# Editing a minibinder against a HicA family toxin

The target was a HicA family toxin from a type II toxin-antitoxin system of a Chloroflexia bacterium.

Target sequence: MNPRQTLAKARNNPPDVRFSDLLGLVVALGWQPQRVTGSHRMFEHPLGAQRLNLQPRKDRKAKPYQVRQVLDEIDKFGLTLED

The site spanned target strands carrying Arg35, Thr37, His40, Met42 and Asn53, loops carrying Arg51, Gln55 and Lys63, and a helix carrying Tyr65, Arg68 and Gln69. A 94-residue minibinder covered it with its first two helices.

Starting binder: QKFLSAKEAEKLIKEVFDNFDEQFVVFKKLINKAKTLEALEQYKEDILMMIEIDRKALRKNVDKNDWEDRIEKVEKRFLKVLDERRAEVEAELQ

Modelled complex:
């Protein structure tokens, strides 16, 4: 799923977002992956948006509250998708 | 300035602390397998980052009286496992 579709889904229905799609979205928005620890995927943003520590649900979907954390940071920093 | 409704706050609190319970199991396994002080320090940094990210989300959205004592207990629980394993690794390196 492309990042624009993922962003739209995240805003409309956070519980339905797949974890792999959320990872693709945050990378597309400029978050840079750091180390992986167990199931934890950690990110820093070069523009100073809040660091992320993301873990999947057992059904391979993202945790809804973490989707909302990402959305809050997008809105706070005015992050946009190019292309 | 604006906190979530009581129902929404309860849901967020449950989501956050359920995740901490899940991640405690994950990190305890990793910590107990660690053979180096460097690995333990990296796990400590990861745990504290996880807790701080979610502390900020709670602080923004929920009255601190509803979560602050619980998150302190979560942090102590993780640090206890780390400190115990660090002592074991230090003894093995002697």
């Amino acid at each position: 799923m492309n990042p624009r579709q993922t962003l739209a889904k995240a805003r409309n229905n956070p519980p339905d977002v797949r974890f792999s799609d959320l990872l693709g979205l945050v990378v597309a928005l400029g978050w840079q992956p750091q180390r992986v620890t167990g199931s934890h995927r950690m990110f820093e943003h070069p523009l100073g948006a809040q660091r992320l520590n993301l873990q999947p649900r057992k059904d391979r979907k993202a945790k809804p509250y973490q989707v909302r954390q990402v959305l809050d940071e997008i809105d706070k920093f005015g992050l946009t998708l190019e292309d | 300035q604006k906190f979530l409704s009581a129902k929404e706050a309860e849901k967020l609190i449950k989501e956050v602390f359920d995740n901490f319970d899940e991640q405690f199991v994950v990190f305890k396994k990793l910590i107990n397998k660690a053979k180096t002080l460097e690995a333990l320090e990296q796990y400590k940094e990861d745990i504290l980052m996880m807790i701080e990210i979610d502390r900020k989300a709670l602080r923004k959205n929920v009255d601190k009286n509803d979560w602050e004592d619980r998150i302190e207990k979560v942090e102590k629980r993780f640090l206890k496992v780390l400190d115990e394993r660090r002592a074991e690794v230090e003894a093995e390196l002697q």

All structures and binding outcomes here came from computation, not experiment. Each design was made from, and compared with, the best one so far, called the parent. Edits always name binder residues.

Design 1. Met50Leu and Ile53Tyr altered helix 2, where Met50 grazed the target's His40 and Asn53, and Ile53 rested against its Arg51, Leu52 and Asn53. With these edits, predicted binding weakened sharply, and no reliable pose emerged. A bulky tyrosine or a branched leucine may have fitted poorly here, but the two effects could not be separated.

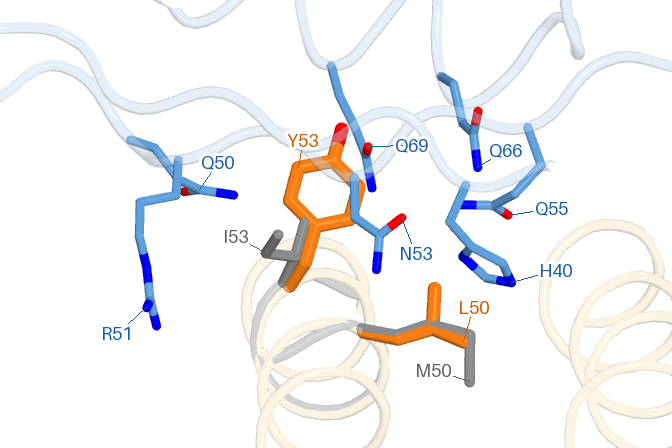
Ile53Tyr and Met50Leu overlaid on the parent's pose near target His40, Arg51 and Asn53, with old side chains gray, new ones orange and target residues blue. Here and below, any dashes link polar atoms that lie close in one sampled model; some don't hold up in repeat predictions, and the text doesn't count them.

Design 2. Gln23Met and Met50Ile came together. Gln23, in helix 1, hydrogen-bonded to the target's His40 and lay against Gln55, close to Met50's light contacts. For this variant, predicted affinity declined steeply, and the binder could not be placed with confidence. Methionine cannot reproduce glutamine's amide hydrogen bonding, one possible cause alongside the branching at position 50.

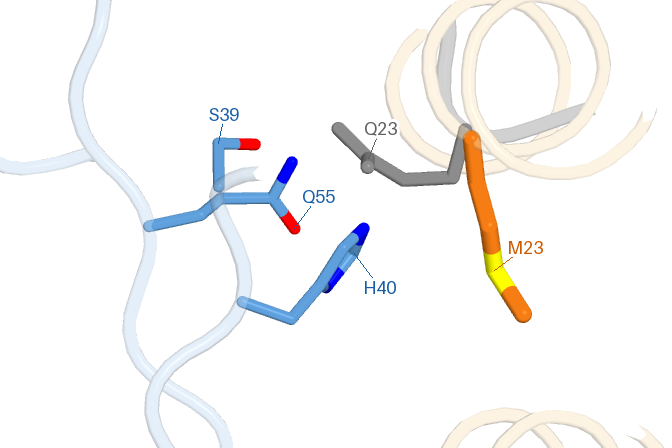
Gln23Met beside target Ser39, His40 and Gln55.

Design 3. Met49Trp replaced a helix 2 residue lying on the target's Met42 and Arg51, while Ile71Val changed a helix 3 residue with no lasting target contact. These changes increased the binder's predicted affinity, and both passed into the new parent. Trp49 spread across target Met42, Phe43, Glu44, Arg51, Leu52 and Asn53, and hydrogen-bonded to the Leu52 backbone. Its broad ring and NH donor plausibly suited this strand surface, although Val71, still out of contact, was never tested separately.

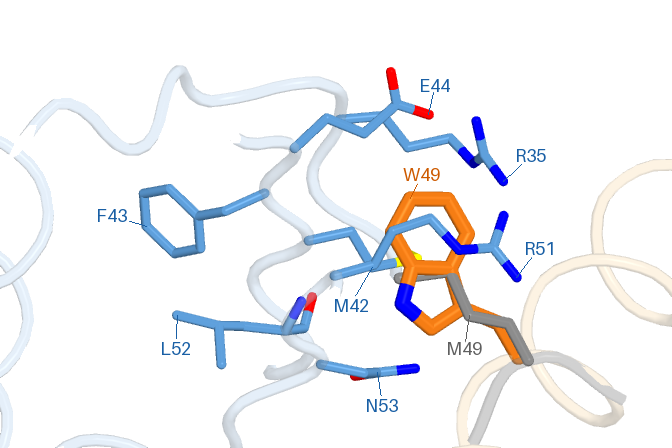
Met49Trp among target Met42, Phe43, Glu44, Arg51, Leu52 and Asn53.

Design 4. Asn19Asp and Gln23His changed two amides in helix 1. Asn19 hydrogen-bonded to the target's Gln55, Lys63 and Tyr65, and Gln23 to His40. The mutant was expected to bind far less avidly than the parent, and its placement was uncertain. Aspartate lacks asparagine's side-chain donor and histidine has a different geometry from glutamine, so either could have disrupted this network.

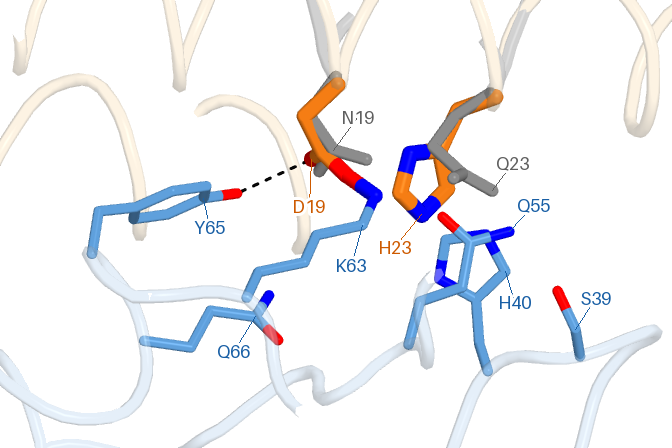
Asn19Asp and Gln23His near target His40, Gln55, Lys63 and Tyr65.

Design 5. Gln23Asp and Ile53Gln replaced the binder's partner for target His40 and its hydrophobic contact with target Leu52. With this pair, modelled binding weakened. The binder took a different pose, with Asp23 forming a salt bridge to target Lys63 and a hydrogen bond to Tyr65, while Gln53 found no stable partner. The new bonds apparently did not make up for the original arrangement.

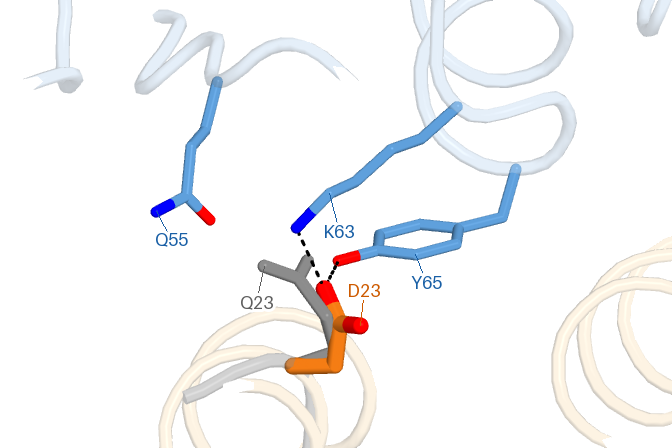
Gln23Asp near target Gln55, Lys63 and Tyr65, with parent and variant superimposed.

Design 6. Leu12Tyr, in helix 1, was paired with Gln42Thr, in helix 2. Leu12 leaned on the target's Tyr65, and Gln42 on its Arg35. For this variant, computed affinity fell greatly. Tyr12 reached both Tyr65 and Arg68, Thr42 still met Arg35, and a few contacts appeared elsewhere. However, binder Glu15 lost its salt bridge to Arg68, Trp49 left Leu52, and the backbone of Asp46 lost a hydrogen bond to target Asn53. These losses may have outweighed the gains.

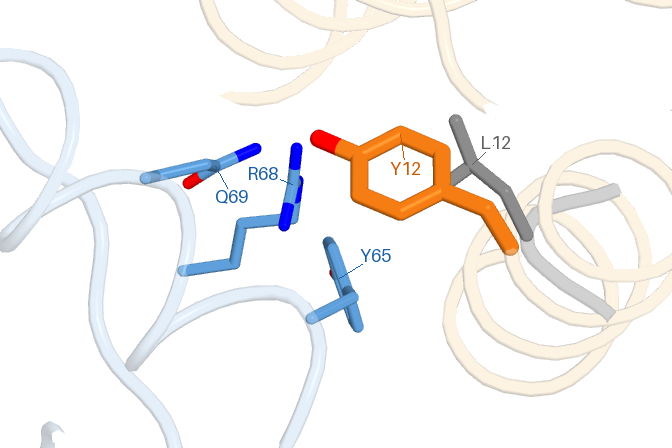
Leu12Tyr beside target Tyr65, Arg68 and Gln69.

Design 7. Leu30Met and Lys60Glu edited two marginal contacts: Leu30 in helix 1 brushed the target's Thr37 and Gly38, and Lys60 in helix 2 brushed its Asp72. The changes raised the binder's predicted affinity, and both were carried forward. Met30 settled against Thr37, Glu60 formed a salt bridge with target Lys76, and binder Lys56 gained a hydrogen bond to target Gln50, though it also sat near the like-charged Lys76. Flexible packing and charge pairing could each have helped.

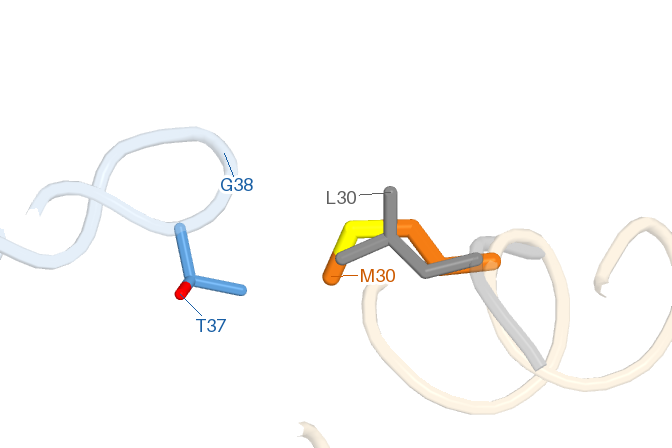
Leu30Met beside target Thr37 and Gly38.

Design 8. Lys56Phe replaced the helix 2 lysine that bonded to target Gln50 and lay near Lys76. The mutant was predicted to bind less avidly than the parent. Phe56 rested on Gln50 without a hydrogen bond, and although binder Trp49 reached target Gln34, the Asp46 backbone bond to Asn53 disappeared. Removing a repulsive charge was seemingly worth less than those polar contacts.

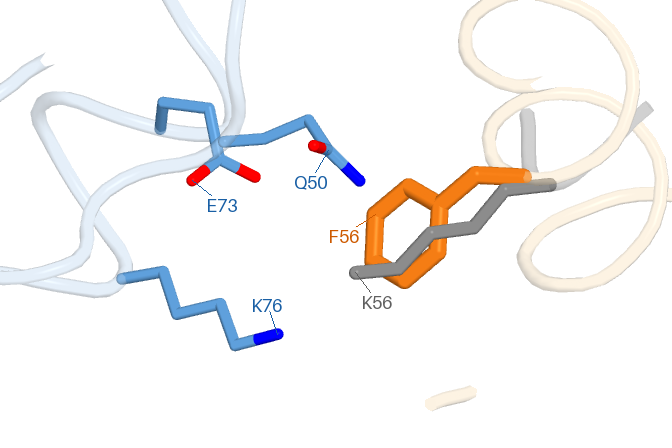
Lys56Phe near target Gln50, Glu73 and Lys76.

Design 9. Leu12Ile and Gln42Asn made conservative swaps in the residues touching target Tyr65 and Arg35, respectively. With them, predicted binding weakened greatly. Ile12 contacted Tyr65 and Arg68, and binder Glu15 and Asn61 gained hydrogen bonds to the target's Tyr65 backbone and Asp72, but Asn42 hardly reached Arg35. The shorter amide may have mattered, though the contacts did not explain so large a drop.

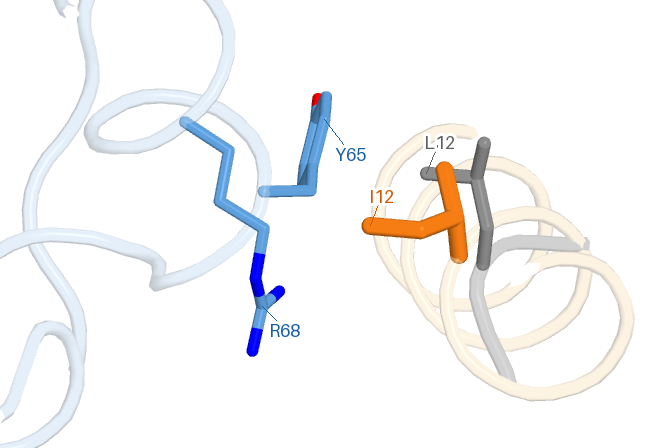
Leu12Ile beside target Tyr65 and Arg68.

Design 10. Gln42Tyr alone changed the glutamine lying against target Arg35. For this variant, modelled affinity declined sharply. Tyr42 still lay on Arg35 and bonded to it through its own backbone, but the Asp46 backbone bond to target Asn53 was lost. Accommodating the ring may have disturbed how helix 2 sat on the strands.

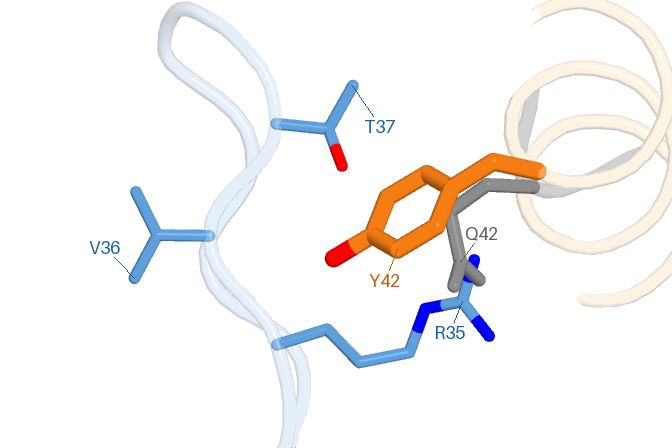
Gln42Tyr near target Arg35, Val36 and Thr37.

Design 11. Glu15Arg and Met50Arg introduced two positive side chains. Glu15, in helix 1, touched target Tyr65 and paired with Arg68, while Met50 skimmed His40, Asn53 and Gln55. These changes greatly decreased the binder's predicted affinity. The pose changed, putting Arg15 against target Pro33 and Gln34, with Arg50 hydrogen-bonding to the Gly38 backbone and, through its own backbone, to Arg41. Repulsion from this positively charged site was a plausible cause.

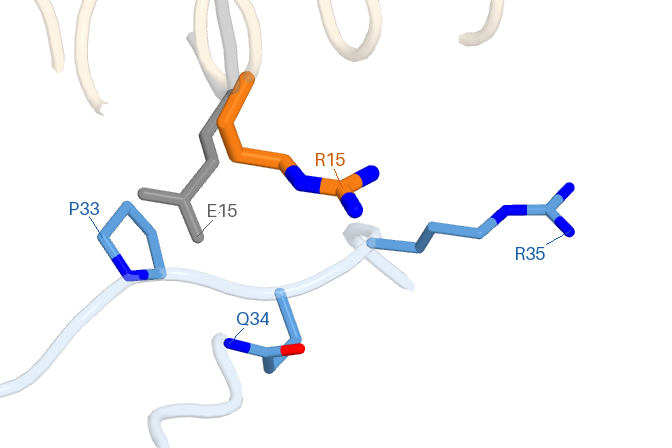
Glu15Arg near target Pro33, Gln34 and Arg35, with parent and variant superimposed.

Design 12. Leu12Trp and Glu15Val altered two residues resting on target Tyr65, the second also paired with Arg68. The mutant was expected to bind much less avidly than the parent, and yielded no dependable pose. Valine could not supply the salt bridge, and tryptophan may have crowded Tyr65.

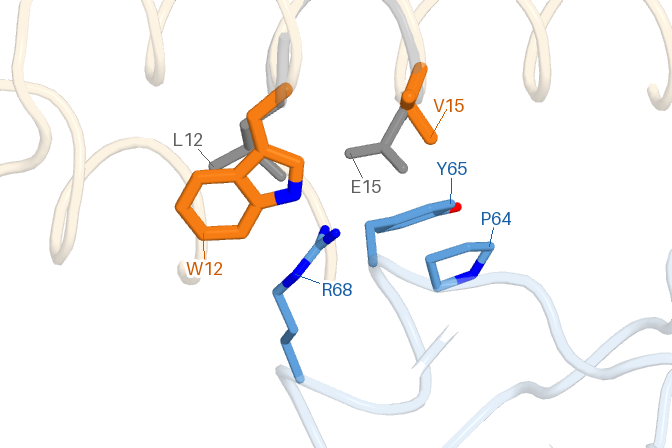
Glu15Val and Leu12Trp overlaid on the parent's pose near target Pro64, Tyr65 and Arg68.

Design 13. Lys56Arg and Ala57Glu changed neighbors in helix 2, where Lys56 bonded to target Gln50 and Ala57 lightly touched Gln69. With these edits, computed binding weakened markedly. The pose shifted, leaving Arg56 without a lasting contact and Glu57 only grazing target Tyr65. Binder Glu45 lost a salt bridge to Arg35, and the Asp46 backbone bond to Asn53 broke. The larger side chains may have unseated the helix.

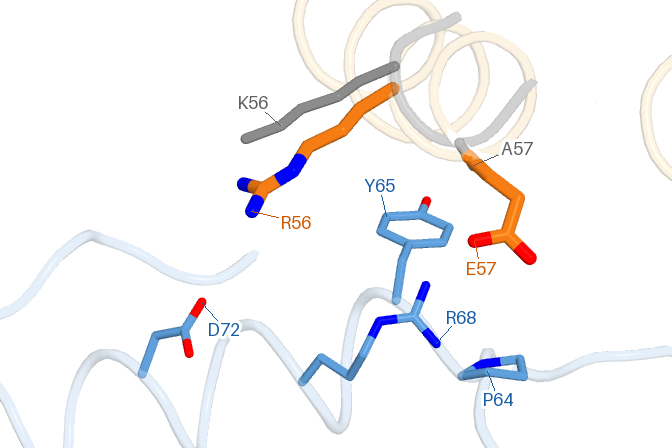
Ala57Glu and Lys56Arg near target Tyr65, Arg68 and Asp72, with parent and variant superimposed.

Design 14. Gln42Ile put a branched hydrophobic residue in place of the glutamine on target Arg35. For this variant, predicted affinity declined. Ile42 kept that contact, so the contacts offered no explanation. Glutamine's combination of length, flexibility and polarity, missing from all four replacements tried, may have suited the arginine.

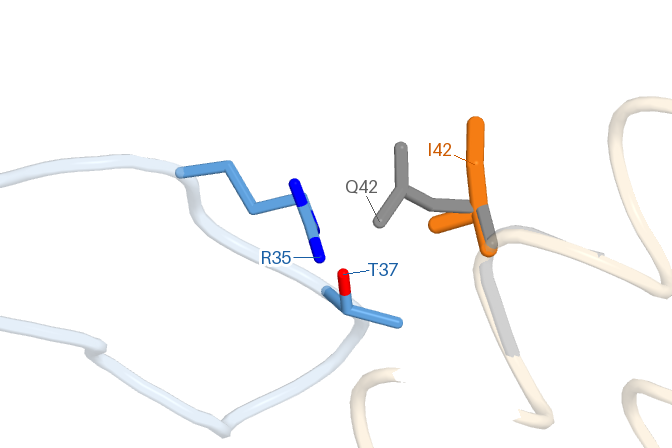
Gln42Ile beside target Arg35 and Thr37.

Design 15. Val26Glu changed a helix 1 residue that had no persistent target contact. The change increased the binder's predicted affinity, and this design became the parent. Glu26 lay against target Gly38 and Ser39 and hydrogen-bonded to both the side chain and backbone of Ser39, while binder Met30 gained contact with Gly38. The longer side chain probably brought hydrogen-bond acceptors to a loop that valine could not engage.

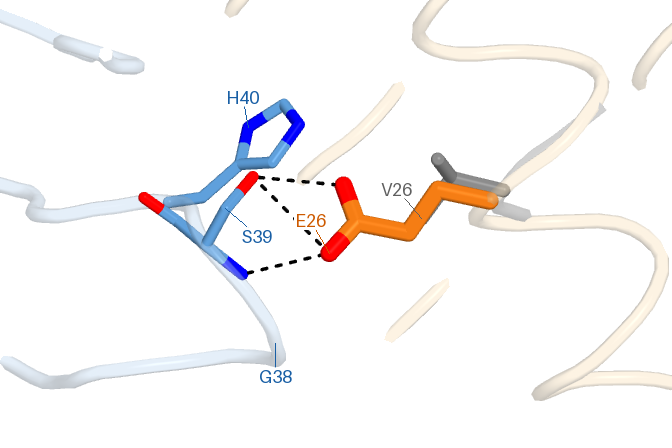
Val26Glu beside target Gly38, Ser39 and His40.

Design 16. Glu10Lys reversed the charge of a helix 1 residue lying clear of the target. The mutant was expected to bind about as well as the parent, which was retained. Lys10 also made no steady contact, probably explaining the indifference.

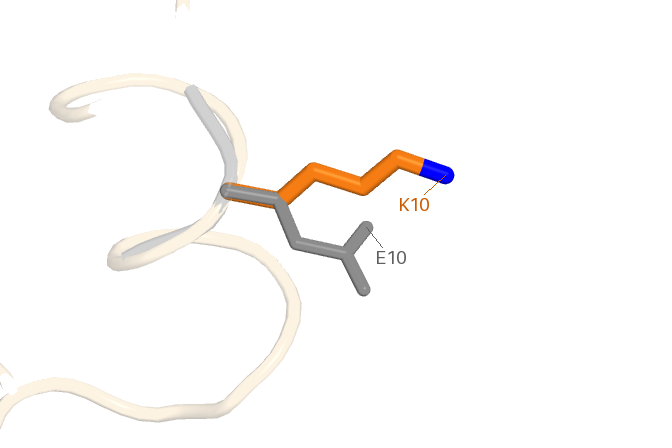
Glu10Lys, with no target residue close enough to draw.

The best binder overall was design 15, carrying Val26Glu, Leu30Met, Met49Trp, Lys60Glu and Ile71Val. It had a confidently modelled interface and was predicted to bind far better than the starting binder.

Final binder: QKFLSAKEAEKLIKEVFDNFDEQFVEFKKMINKAKTLEALEQYKEDILWMIEIDRKALRENVDKNDWEDRVEKVEKRFLKVLDERRAEVEAELQ

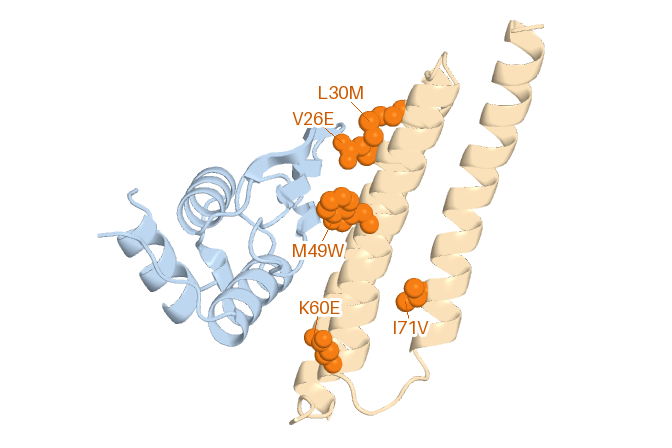
The final complex, with the target pale blue, the binder pale orange and side chains that differ from the start as orange spheres.

For this target, the predictions favored acidic binder residues facing its positive charges: Glu15 at Arg68, Glu22 at Lys63, Glu45 and Asp46 at Arg35, Glu52 at Arg51, and Glu60 at Lys76. They favored hydrogen-bonding side chains at Asn19, Gln23, Glu26, Asp54 and Lys56, and a flexible amide at Gln42. Packing came from binder Leu12 and Val16 on target Tyr65, Phe27, Met30 and Tyr43 around Thr37, and Trp49 and Ile53 on the strands. The gains accompanied extended contacts at the edges of this footprint.

The predictions disfavored replacing Gln42 or making position 56 aromatic. Designs that changed binder Leu12, Glu15, Asn19, Gln23, Met50, Ile53 or Ala57 also fared poorly, although paired edits left individual blame uncertain. New contacts were a poor trade in the models whenever they came with a changed pose or the loss of the Asp46 backbone bond to target Asn53.